Scientist: The target is a TusA family sulfurtransferase from Alphaproteobacteria: MDLRGLKCPLPALRTRKALAHRTPGATLIVLADDPLARLDIAHLCREGGHALDAVEPLDAGGWRFRIRTRGG

The starting binder is an antibody Fv: VH: EVQLQQSGPDLVKPGASVKISCKTSGYTFTDYSMHWVKQSHGKSLEWIGGIDPEASAASYNQKFKDKATMTVDKSSSTGYMELRSLTSEDSAVYYCTRYRFGKGGRVSFDYWGQGTLVTVSS VL: DIQMTQTTSSLSASLGDRVTITCSASQGIDLIINWYQQKPDGTVKLLIYYASNLQSGVPSRFSGSGSGTDYSLTISNLEPEDIATYYCQQMWSNPFTFGGGTKLEIK

Folding the sequences together gives this model.
């Protein structure tokens, strides 16, 4: 799921919506480059009980998030 | 018990810089982005930008990117905003505020500092 | 940028009145609107978030409503402590923008 170019709060809002449509235990990969996206997605995962398994920087800037959903 | 305590008022000369502090307590500083808002005399509020205190990553309103610089000190749970090349148009009250990404994506500025008056005089 | 418009800049009302303050967005903002109270001393507090949710510690006489581009803040049973300026704010799109404010006075 490539959300680069979107600004806070949109990366997290769209990630939340995508996680709600996934089966429990599924993995969602999100790309985002808004400077505030890391915090928003971390809060989203904590609020929804999703596991944030990895946050990795991208070469061109931004982050790749690996999220394991608990389902919607 | 969430508190954001700002530095006191500043009277400064044109062309100088000012650095406003915002010390936080009652929450984990690195869990929330800190944002800054300007209120010119008798005018509405303008969003300046926000900073992720863990990554020190800042997003600026384009209008302020050449005027404001936001920084943090994690060890003291304090954010800072520096305004450079001051003119009379920079005379305003400046607020720090906490950004909340709430349940269901319900975003807000839920706690505010008391404001810092900056007066630029000749 | 999304423009937020509060067409009423100043409003006078009597104690006990029901007061409604309106706010219009230049495009749809999907309920991502907040209302703030600024007291005469400059203190700012969040009142309502996500159009209609009451912030913790805010009296229940405050309420918010609306959809699309048109939103409002209602104060029932106006009290002396409600003397303030009220601002709407959208957070749907960056940059976040505020309305021009509505100053409420008690006559």
């Amino acid at each position: 799921m490539d959300l680069r170019g979107l600004k806070c709060p949109l990366p997290a809002l769209r990630t939340r919506k995508a996680l709600a449509h996934r089966t429990p235990g599924a993995t969602l990969i999100v790309l985002a480059d808004d400077p505030l996206a890391r915090l928003d997605i971390a809060h989203l995962c904590r609020e929804g009980g999703h596991a944030l398994d990895a946050v990795e920087p991208l070469d061109a800037g931004g982050w790749r998030f690996r999220i394991r959903t608990r389902g919607g | 018990e969430v508190q954001l305590q700002q530095s006191g008022p500043d009277l400064v000369k044109p062309g100088a810089s000012v650095k406003i502090s915002c010390k936080t307590s009652g929450y984990t500083f690195t869990d929330y982005s800190m944002h800054w808002v300007k209120q010119s005399h008798g005018k509405s509020l303008e969003w300046i930008g926000g900073i992720d205190p863990e990554a020190s990553a800042a997003s600026y309103n384009q209008k302020f990117k050449d005027k404001a610089t936001m920084t943090v000190d994690k060890s003291s749970s304090t954010g800072y905003m520096e305004l450079r090349s001051l003119t009379s148009e920079d005379s305003a009250v400046y607020y720090c505020t906490r950004y909340r990404f709430g349940k269901g994506g319900r975003v807000s500025f839920d706690y505010w500092g008391q404001g810092t008056l900056v007066t630029v005089s000749s | 940028d999304i423009q937020m418009t509060q067409t009423t800049s100043s409003l006078s009302a009597s104690l006990g009145d029901r007061v409604t303050i309106t706010c219009s967005a230049s495009q749809g903002i999907d309920l991502i609107i907040n209302w703030y109270q600024q007291k005469p001393d400059g203190t700012v507090k969040l009142l309502i978030y996500y159009a209609s949710n009451l912030q913790s510690g805010v009296p229940s006489r405050f309420s918010g409503s609306g959809s699309g581009t048109d939103y409002s803040l209602t104060i029932s049973n106006l009290e002396p402590e409600d003397i303030a300026t009220y601002y709407c704010q959208q957070m749907w799109s960056n940059p976040f923008t505020f309305g021009g404010g509505t100053k409420l006075e008690i006559k």

What does the site look like?

Colleague: It combines loop residues 7–9 and 34–35, helical residues including Leu13, Arg16, Leu36, Arg38, Leu39 and His43, and Trp63 on a strand. Target residues carry no prefix, while H: and L: mark the antibody's heavy and light chains, each numbered sequentially. All structures and binding changes here are computed, with no confirming measurement.

Scientist: Does H:glycine 50 to leucine make the binder less effective?

Colleague: Yes, far less, by prediction. H:Gly50 in CDR-H2 only grazes Leu36, and with leucine no reliable complex emerges. There may be no room for a bulky side chain.

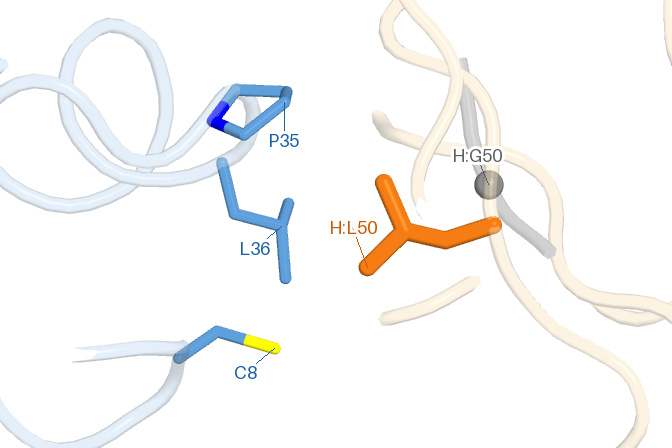
H:glycine 50 to leucine near Cys8, Pro35 and Leu36, with the old side chain gray, the new one orange and target residues blue. Dashes in these pictures mark polar contacts in a single prediction; some don't hold up in repeat predictions, and the text doesn't count them.

Scientist: Is H:tyrosine 32 to tryptophan, with H:glycine 50 to serine, expected to enhance or reduce affinity?

Colleague: It is expected to reduce it. H:Tyr32 in CDR-H1 rests against His43, but the variant's placement is uncertain. Even serine might crowd position 50, though either mutation could be responsible.

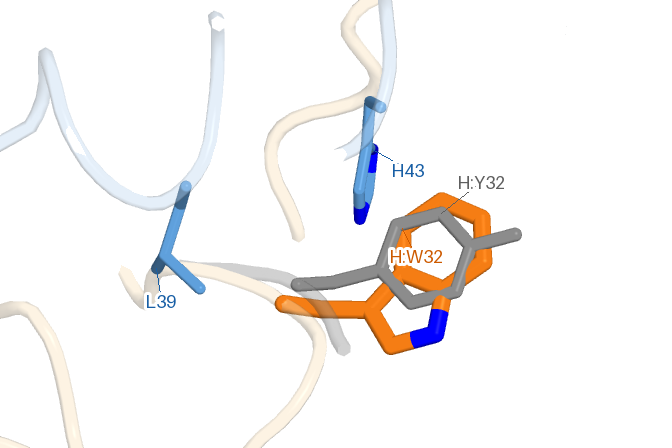
H:tyrosine 32 to tryptophan, with Leu39 and His43.

Scientist: With H:serine 33 to alanine and H:alanine 57 to lysine, would binding suffer?

Colleague: No, it is predicted to hold steady. H:Ser33 brushes Leu36 and Leu39, alanine only Leu39. H:Lys57 keeps the Pro35 contact and reaches Trp63, without evident benefit. The starting design remains the incumbent.

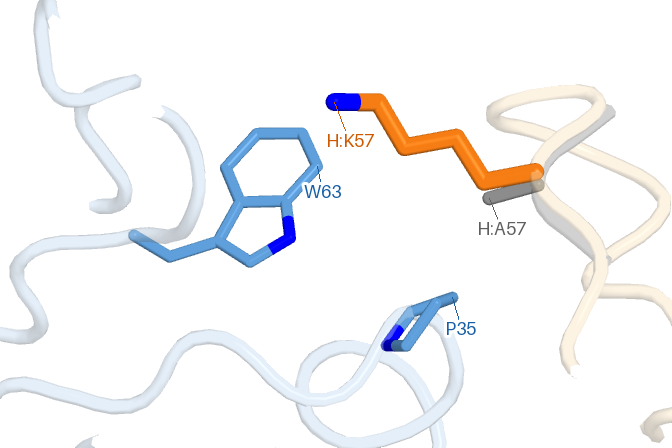
H:alanine 57 to lysine, with Pro35 and Trp63.

Scientist: How does H:threonine 30 to serine, plus H:valine 107 to asparagine, stack up against the incumbent?

Colleague: Behind it in predicted binding. H:Thr30 skims Arg38 and Leu39, while H:Val107 in CDR-H3 packs against Pro9. The variant has no dependable pose, but a polar amide plausibly suits that nonpolar ring poorly.

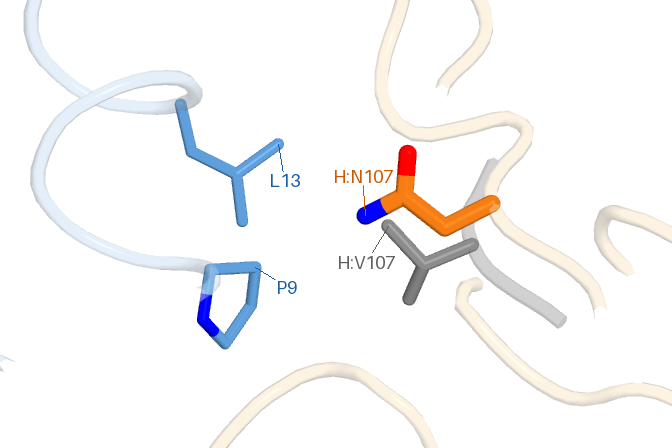
H:valine 107 to asparagine, with Pro9 and Leu13.

Scientist: Does H:tyrosine 32 to tryptophan, with H:serine 33 to leucine, hurt or help?

Colleague: It helps predicted binding, so both mutations enter the incumbent. Tryptophan stays against His43, and leucine packs on Leu36 and Leu39, which serine hardly reached. Covering those hydrophobic side chains may outweigh the packing lost between H:Phe101 and Asp40, and H:Val107 and Pro9. Neither mutation is isolated, though.

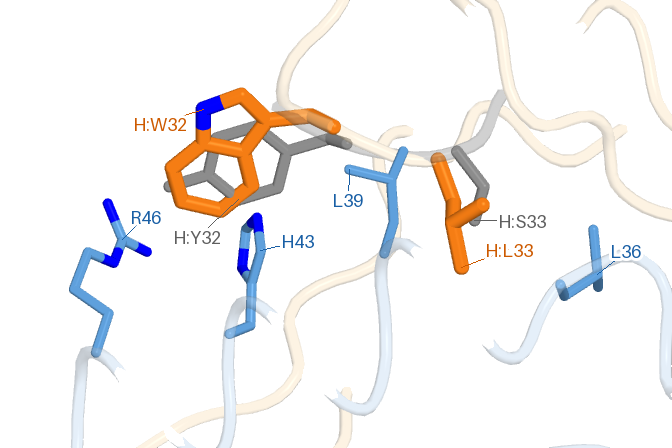
H:tyrosine 32 to tryptophan and H:serine 33 to leucine, with Leu36, Leu39, His43 and Arg46.

Scientist: Does H:alanine 55 to tyrosine, with L:aspartate 30 to glutamate, make the binder less effective?

Colleague: No, it is predicted to be more effective, and both carry forward. Alanine scarcely meets Arg38, whereas tyrosine lies against Arg38 and Trp63, partners well suited to an aromatic ring. L:Trp92 also gains contact with Leu13. Neither acid at light-chain position 30 touches the target steadily, so tyrosine is the likelier contributor.

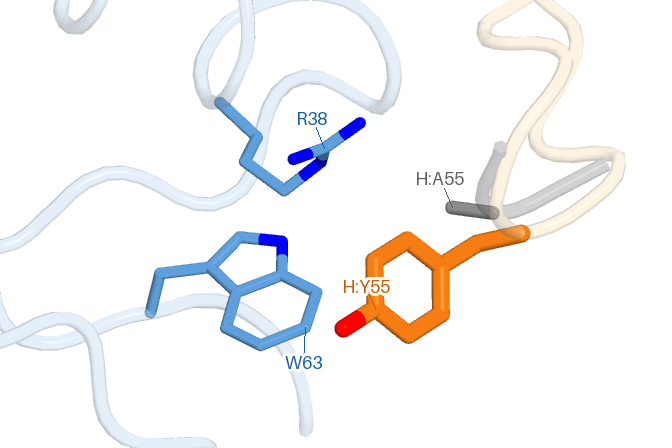
H:alanine 55 to tyrosine, with Arg38 and Trp63.

Scientist: Would H:tryptophan 32 to tyrosine and H:leucine 33 to serine enhance or reduce affinity?

Colleague: A large reduction is expected. Tyrosine still meets His43, but serine gives up the packing on Leu36 and Leu39. New contacts from CDR-H3 to Glu47 and from L:Trp92 to Leu10 apparently cannot compensate. This reversal supports keeping the tryptophan and leucine pair.

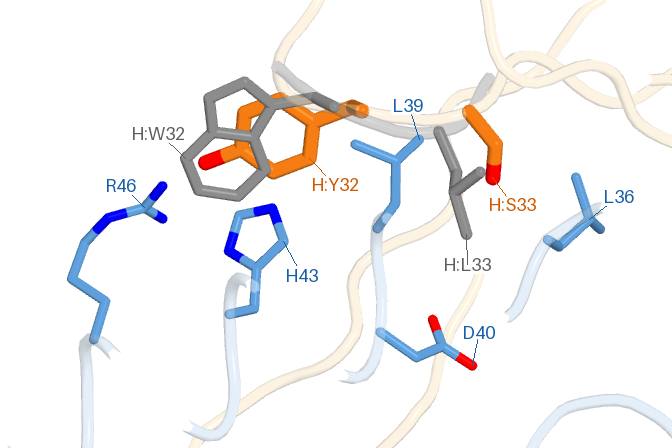
H:tryptophan 32 to tyrosine and H:leucine 33 to serine, with Leu36, Leu39, Asp40, His43 and Arg46.

Scientist: If we take H:serine 59 to phenylalanine and H:glycine 105 to valine, does binding suffer?

Colleague: Yes, severely in the prediction. H:Ser59 sits against Pro35 and Leu36, and H:Gly105 lightly touches Leu13 and Arg16. No trustworthy pose results. The ring might crowd its neighbors, or valine might restrict the CDR-H3 backbone.

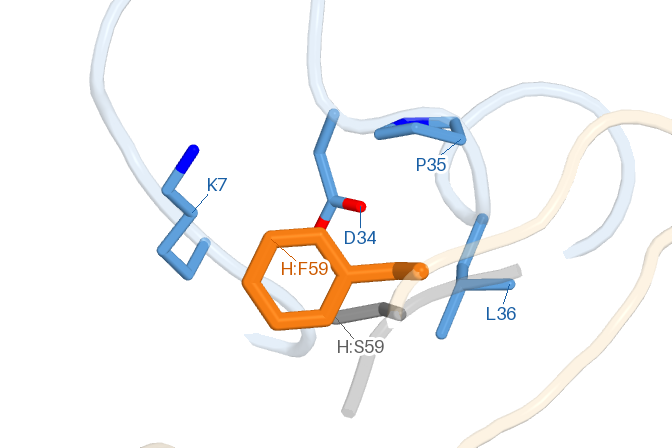
H:serine 59 to phenylalanine, with Lys7, Asp34, Pro35 and Leu36.

Scientist: How does H:tyrosine 55 to histidine, with H:phenylalanine 101 to aspartate, compare with the incumbent?

Colleague: It is predicted to fall far behind, with no convincing complex. H:Phe101 lies among Ala12, Leu13, His43 and Leu44, a mostly hydrophobic patch where burying a charge should be costly. Histidine also offers Arg38 and Trp63 a smaller ring, so both mutations may contribute.

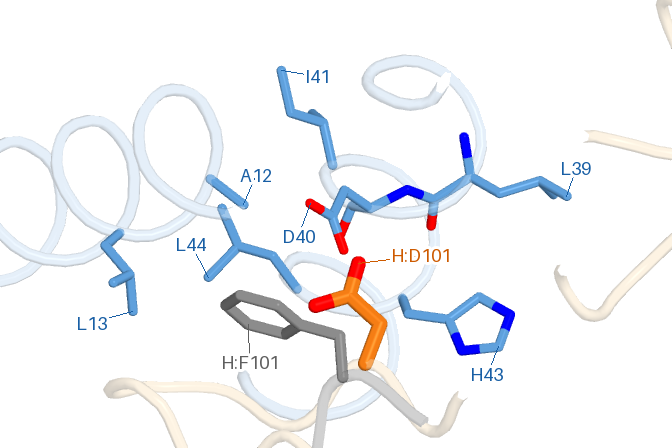
H:phenylalanine 101 to aspartate, overlaid on the incumbent's pose, with Ala12, Leu13, Leu39, Asp40, Ile41, His43 and Leu44.

Scientist: Tell me whether H:alanine 57 to valine, plus H:glycine 105 to tryptophan, hurts or helps.

Colleague: It hurts modelled binding greatly. Valine keeps the Pro35 contact, tryptophan packs against Leu13 and Arg16, and H:Lys103 reaches Glu47. However, H:Gly104 loses its backbone hydrogen bond to Arg16, and H:Phe101 leaves His43. The added bulk may be displacing the loop.

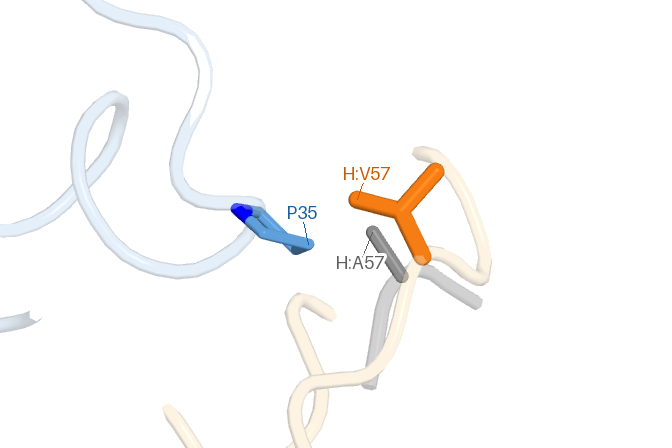
H:alanine 57 to valine, with Pro35.

Scientist: Is the binder less effective with H:glycine 50 to isoleucine and H:glycine 105 to tryptophan?

Colleague: Yes, the prediction is much weaker binding, and the pose is unresolved. Two glycines that only skirt the target, at Leu36 and at Leu13 and Arg16, both become bulky. Light contact evidently need not mean spare room.

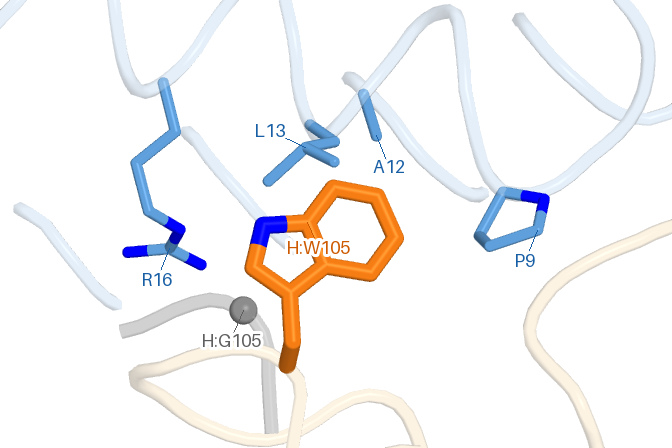
H:glycine 105 to tryptophan, with Pro9, Ala12, Leu13 and Arg16.

Scientist: Should H:tryptophan 32 to phenylalanine, with H:serine 59 to asparagine, enhance or reduce affinity?

Colleague: It is expected to reduce it sharply. Phenylalanine still meets His43, while asparagine keeps Leu36 but loses Pro35. H:Val107 regains Pro9, and L:Trp92 reaches Leu10. The smaller ring or the lost proline contact could matter, but the contacts hardly explain so large a drop.

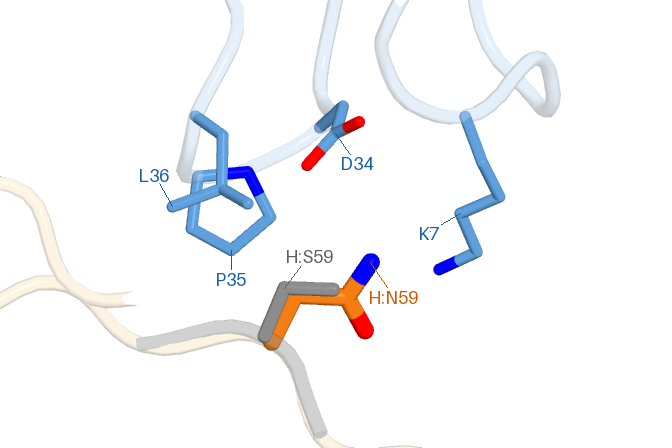
H:serine 59 to asparagine, with Lys7, Asp34, Pro35 and Leu36.

Scientist: Would binding suffer from H:isoleucine 51 to valine and H:serine 59 to methionine?

Colleague: Yes, it is predicted to weaken. Position 51 only brushes Leu36 either way. Methionine keeps Leu36 but trades Pro35 for Lys7. Every larger residue tried at 59 belongs to a poorer variant, suggesting serine fits best, though each comes with a second mutation.

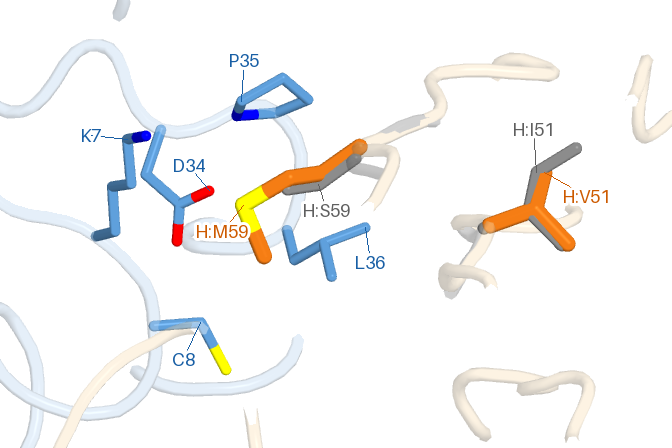
H:serine 59 to methionine and H:isoleucine 51 to valine, with Lys7, Cys8, Asp34, Pro35 and Leu36.

Scientist: Where does H:aspartate 52 to asparagine, with H:glycine 104 to serine, stand against the incumbent?

Colleague: Far behind in computed binding. Serine preserves the backbone bond to Arg16. Asparagine still touches Leu39 but cannot keep the salt bridge to Arg38, probably the main cost. H:Glu54 also leaves Arg38, and H:Tyr55 leaves Trp63. A new hydrogen bond from H:Tyr55 to Arg38 and H:Val107's return to Pro9 seem insufficient.

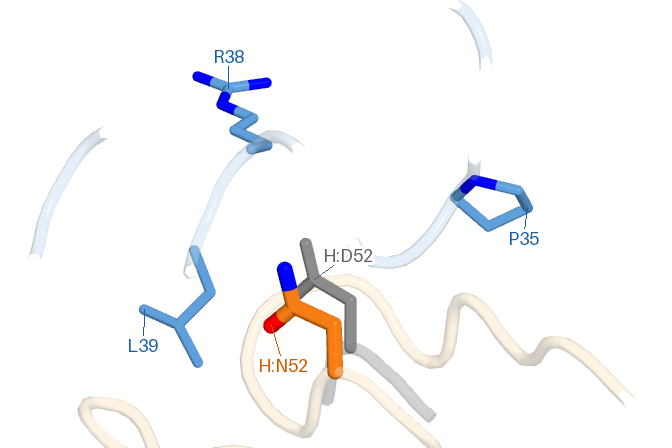
H:aspartate 52 to asparagine, with Pro35, Arg38 and Leu39.

Scientist: Does L:asparagine 94 to glycine hurt or help?

Colleague: Neither, by prediction. L:Asn94 in CDR-L3 leans on Lys7, while glycine merely grazes Cys8, so the lysine contact seems to contribute little. The incumbent keeps asparagine.

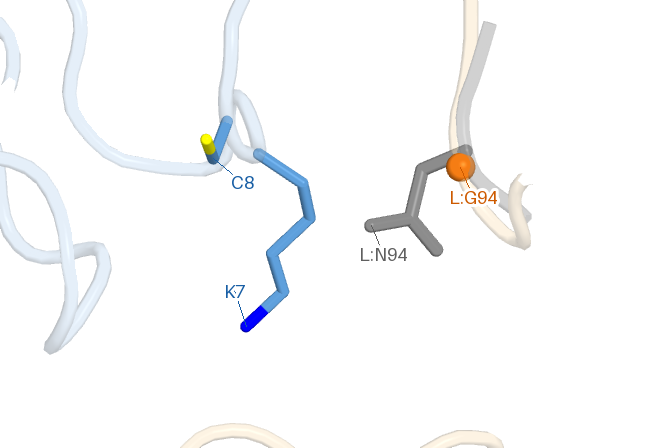
L:asparagine 94 to glycine, with Lys7 and Cys8.

Scientist: Do H:aspartate 31 to glycine and H:alanine 57 to glutamate leave the binder less effective?

Colleague: Yes, in the model. Glycine retains the backbone hydrogen bond to His43, and glutamate still meets Pro35. The contacts do not explain the decline.

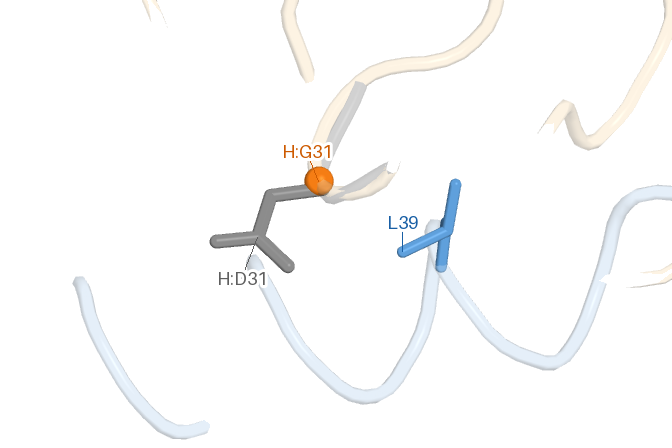
H:aspartate 31 to glycine, with Leu39.

Scientist: Is H:threonine 30 to asparagine, with H:aspartate 52 to serine, likely to enhance or reduce affinity?

Colleague: A steep reduction is expected. H:Asn30 only skims Leu39, and H:Ser52 keeps Leu39 but loses the salt bridge. Again H:Glu54 leaves Arg38 and H:Tyr55 leaves Trp63, while H:Phe101 loses His43. New contacts with Leu39, Pro9 and the Cys8 backbone do not make up for this. Both neutral replacements suggest that the charge at 52 helps organize this corner.

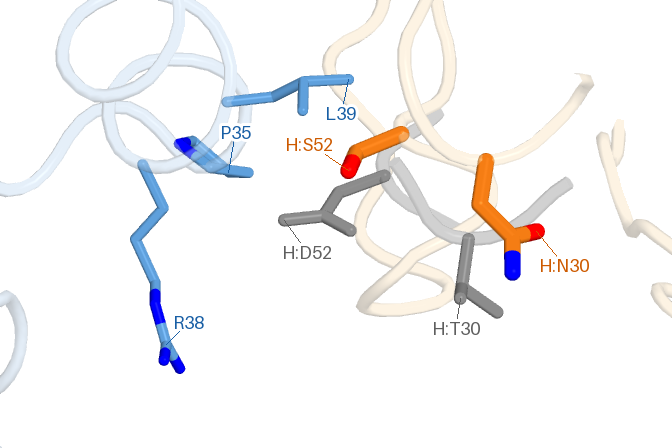
H:aspartate 52 to serine and H:threonine 30 to asparagine, with Pro35, Arg38 and Leu39.

Scientist: With H:valine 107 to isoleucine, would binding suffer?

Colleague: No, predicted binding improves, making this the incumbent. Valine by now hardly reaches Pro9, whereas isoleucine, one carbon larger, packs against Pro9 and Leu13. L:Asn94 also gains a hydrogen bond to the Cys8 backbone. Better nonpolar filling seems to outweigh losing H:Phe101's contact with His43 and H:Gly104's bond to Arg16.

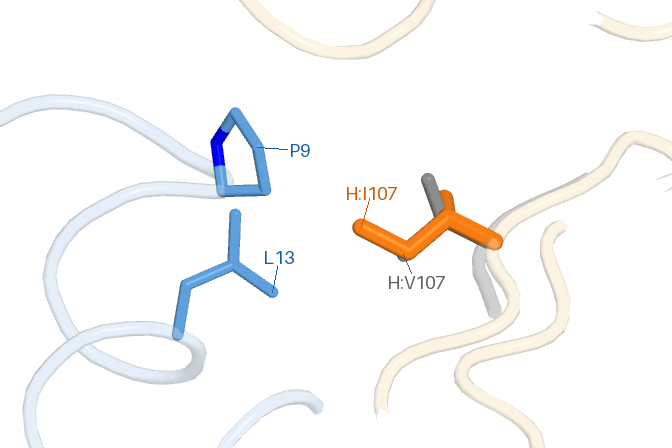
H:valine 107 to isoleucine, with Pro9 and Leu13.

Scientist: Which design comes out best overall?

Colleague: That one, carrying H:Trp32, H:Leu33, H:Tyr55, H:Ile107 and L:Glu30. It has a confidently modelled interface and is predicted to bind far better than the start.

Its sequence is: VH: EVQLQQSGPDLVKPGASVKISCKTSGYTFTDWLMHWVKQSHGKSLEWIGGIDPEYSAASYNQKFKDKATMTVDKSSSTGYMELRSLTSEDSAVYYCTRYRFGKGGRISFDYWGQGTLVTVSS VL: DIQMTQTTSSLSASLGDRVTITCSASQGIELIINWYQQKPDGTVKLLIYYASNLQSGVPSRFSGSGSGTDYSLTISNLEPEDIATYYCQQMWSNPFTFGGGTKLEIK

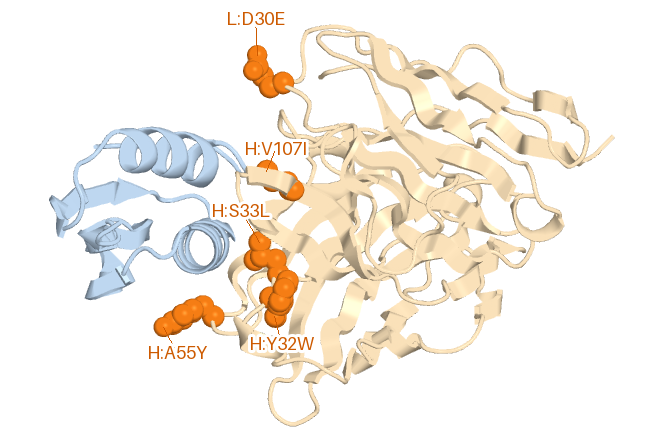
The final complex, with the target pale blue, the binder pale orange and side chains that differ from the start as orange spheres.

Scientist: So what does this target want from a binder?

Colleague: The predictions favor well-fitted nonpolar side chains on its hydrophobic patches: H:Leu33 on Leu36 and Leu39, H:Phe101 on Ala12, Leu13 and Leu44, and H:Ile107 on Pro9 and Leu13. They favor large aromatics too, H:Trp32 against His43 and H:Tyr55 against Arg38 and Trp63, along with the negative charge of H:Asp52 beside Arg38. H:Tyr99 hydrogen-bonds to Asp40 and L:Phe96 covers Cys8 and Pro9, though neither is varied.

They disfavor enlarging H:Gly50, H:Gly105 or H:Ser59, neutralizing H:Asp52, and putting polar or charged side chains at H:Phe101 or H:Ile107. Most of this rests on paired mutations, so the best-supported single lessons are to avoid bulk at heavy-chain position 50 and to prefer isoleucine over valine at 107.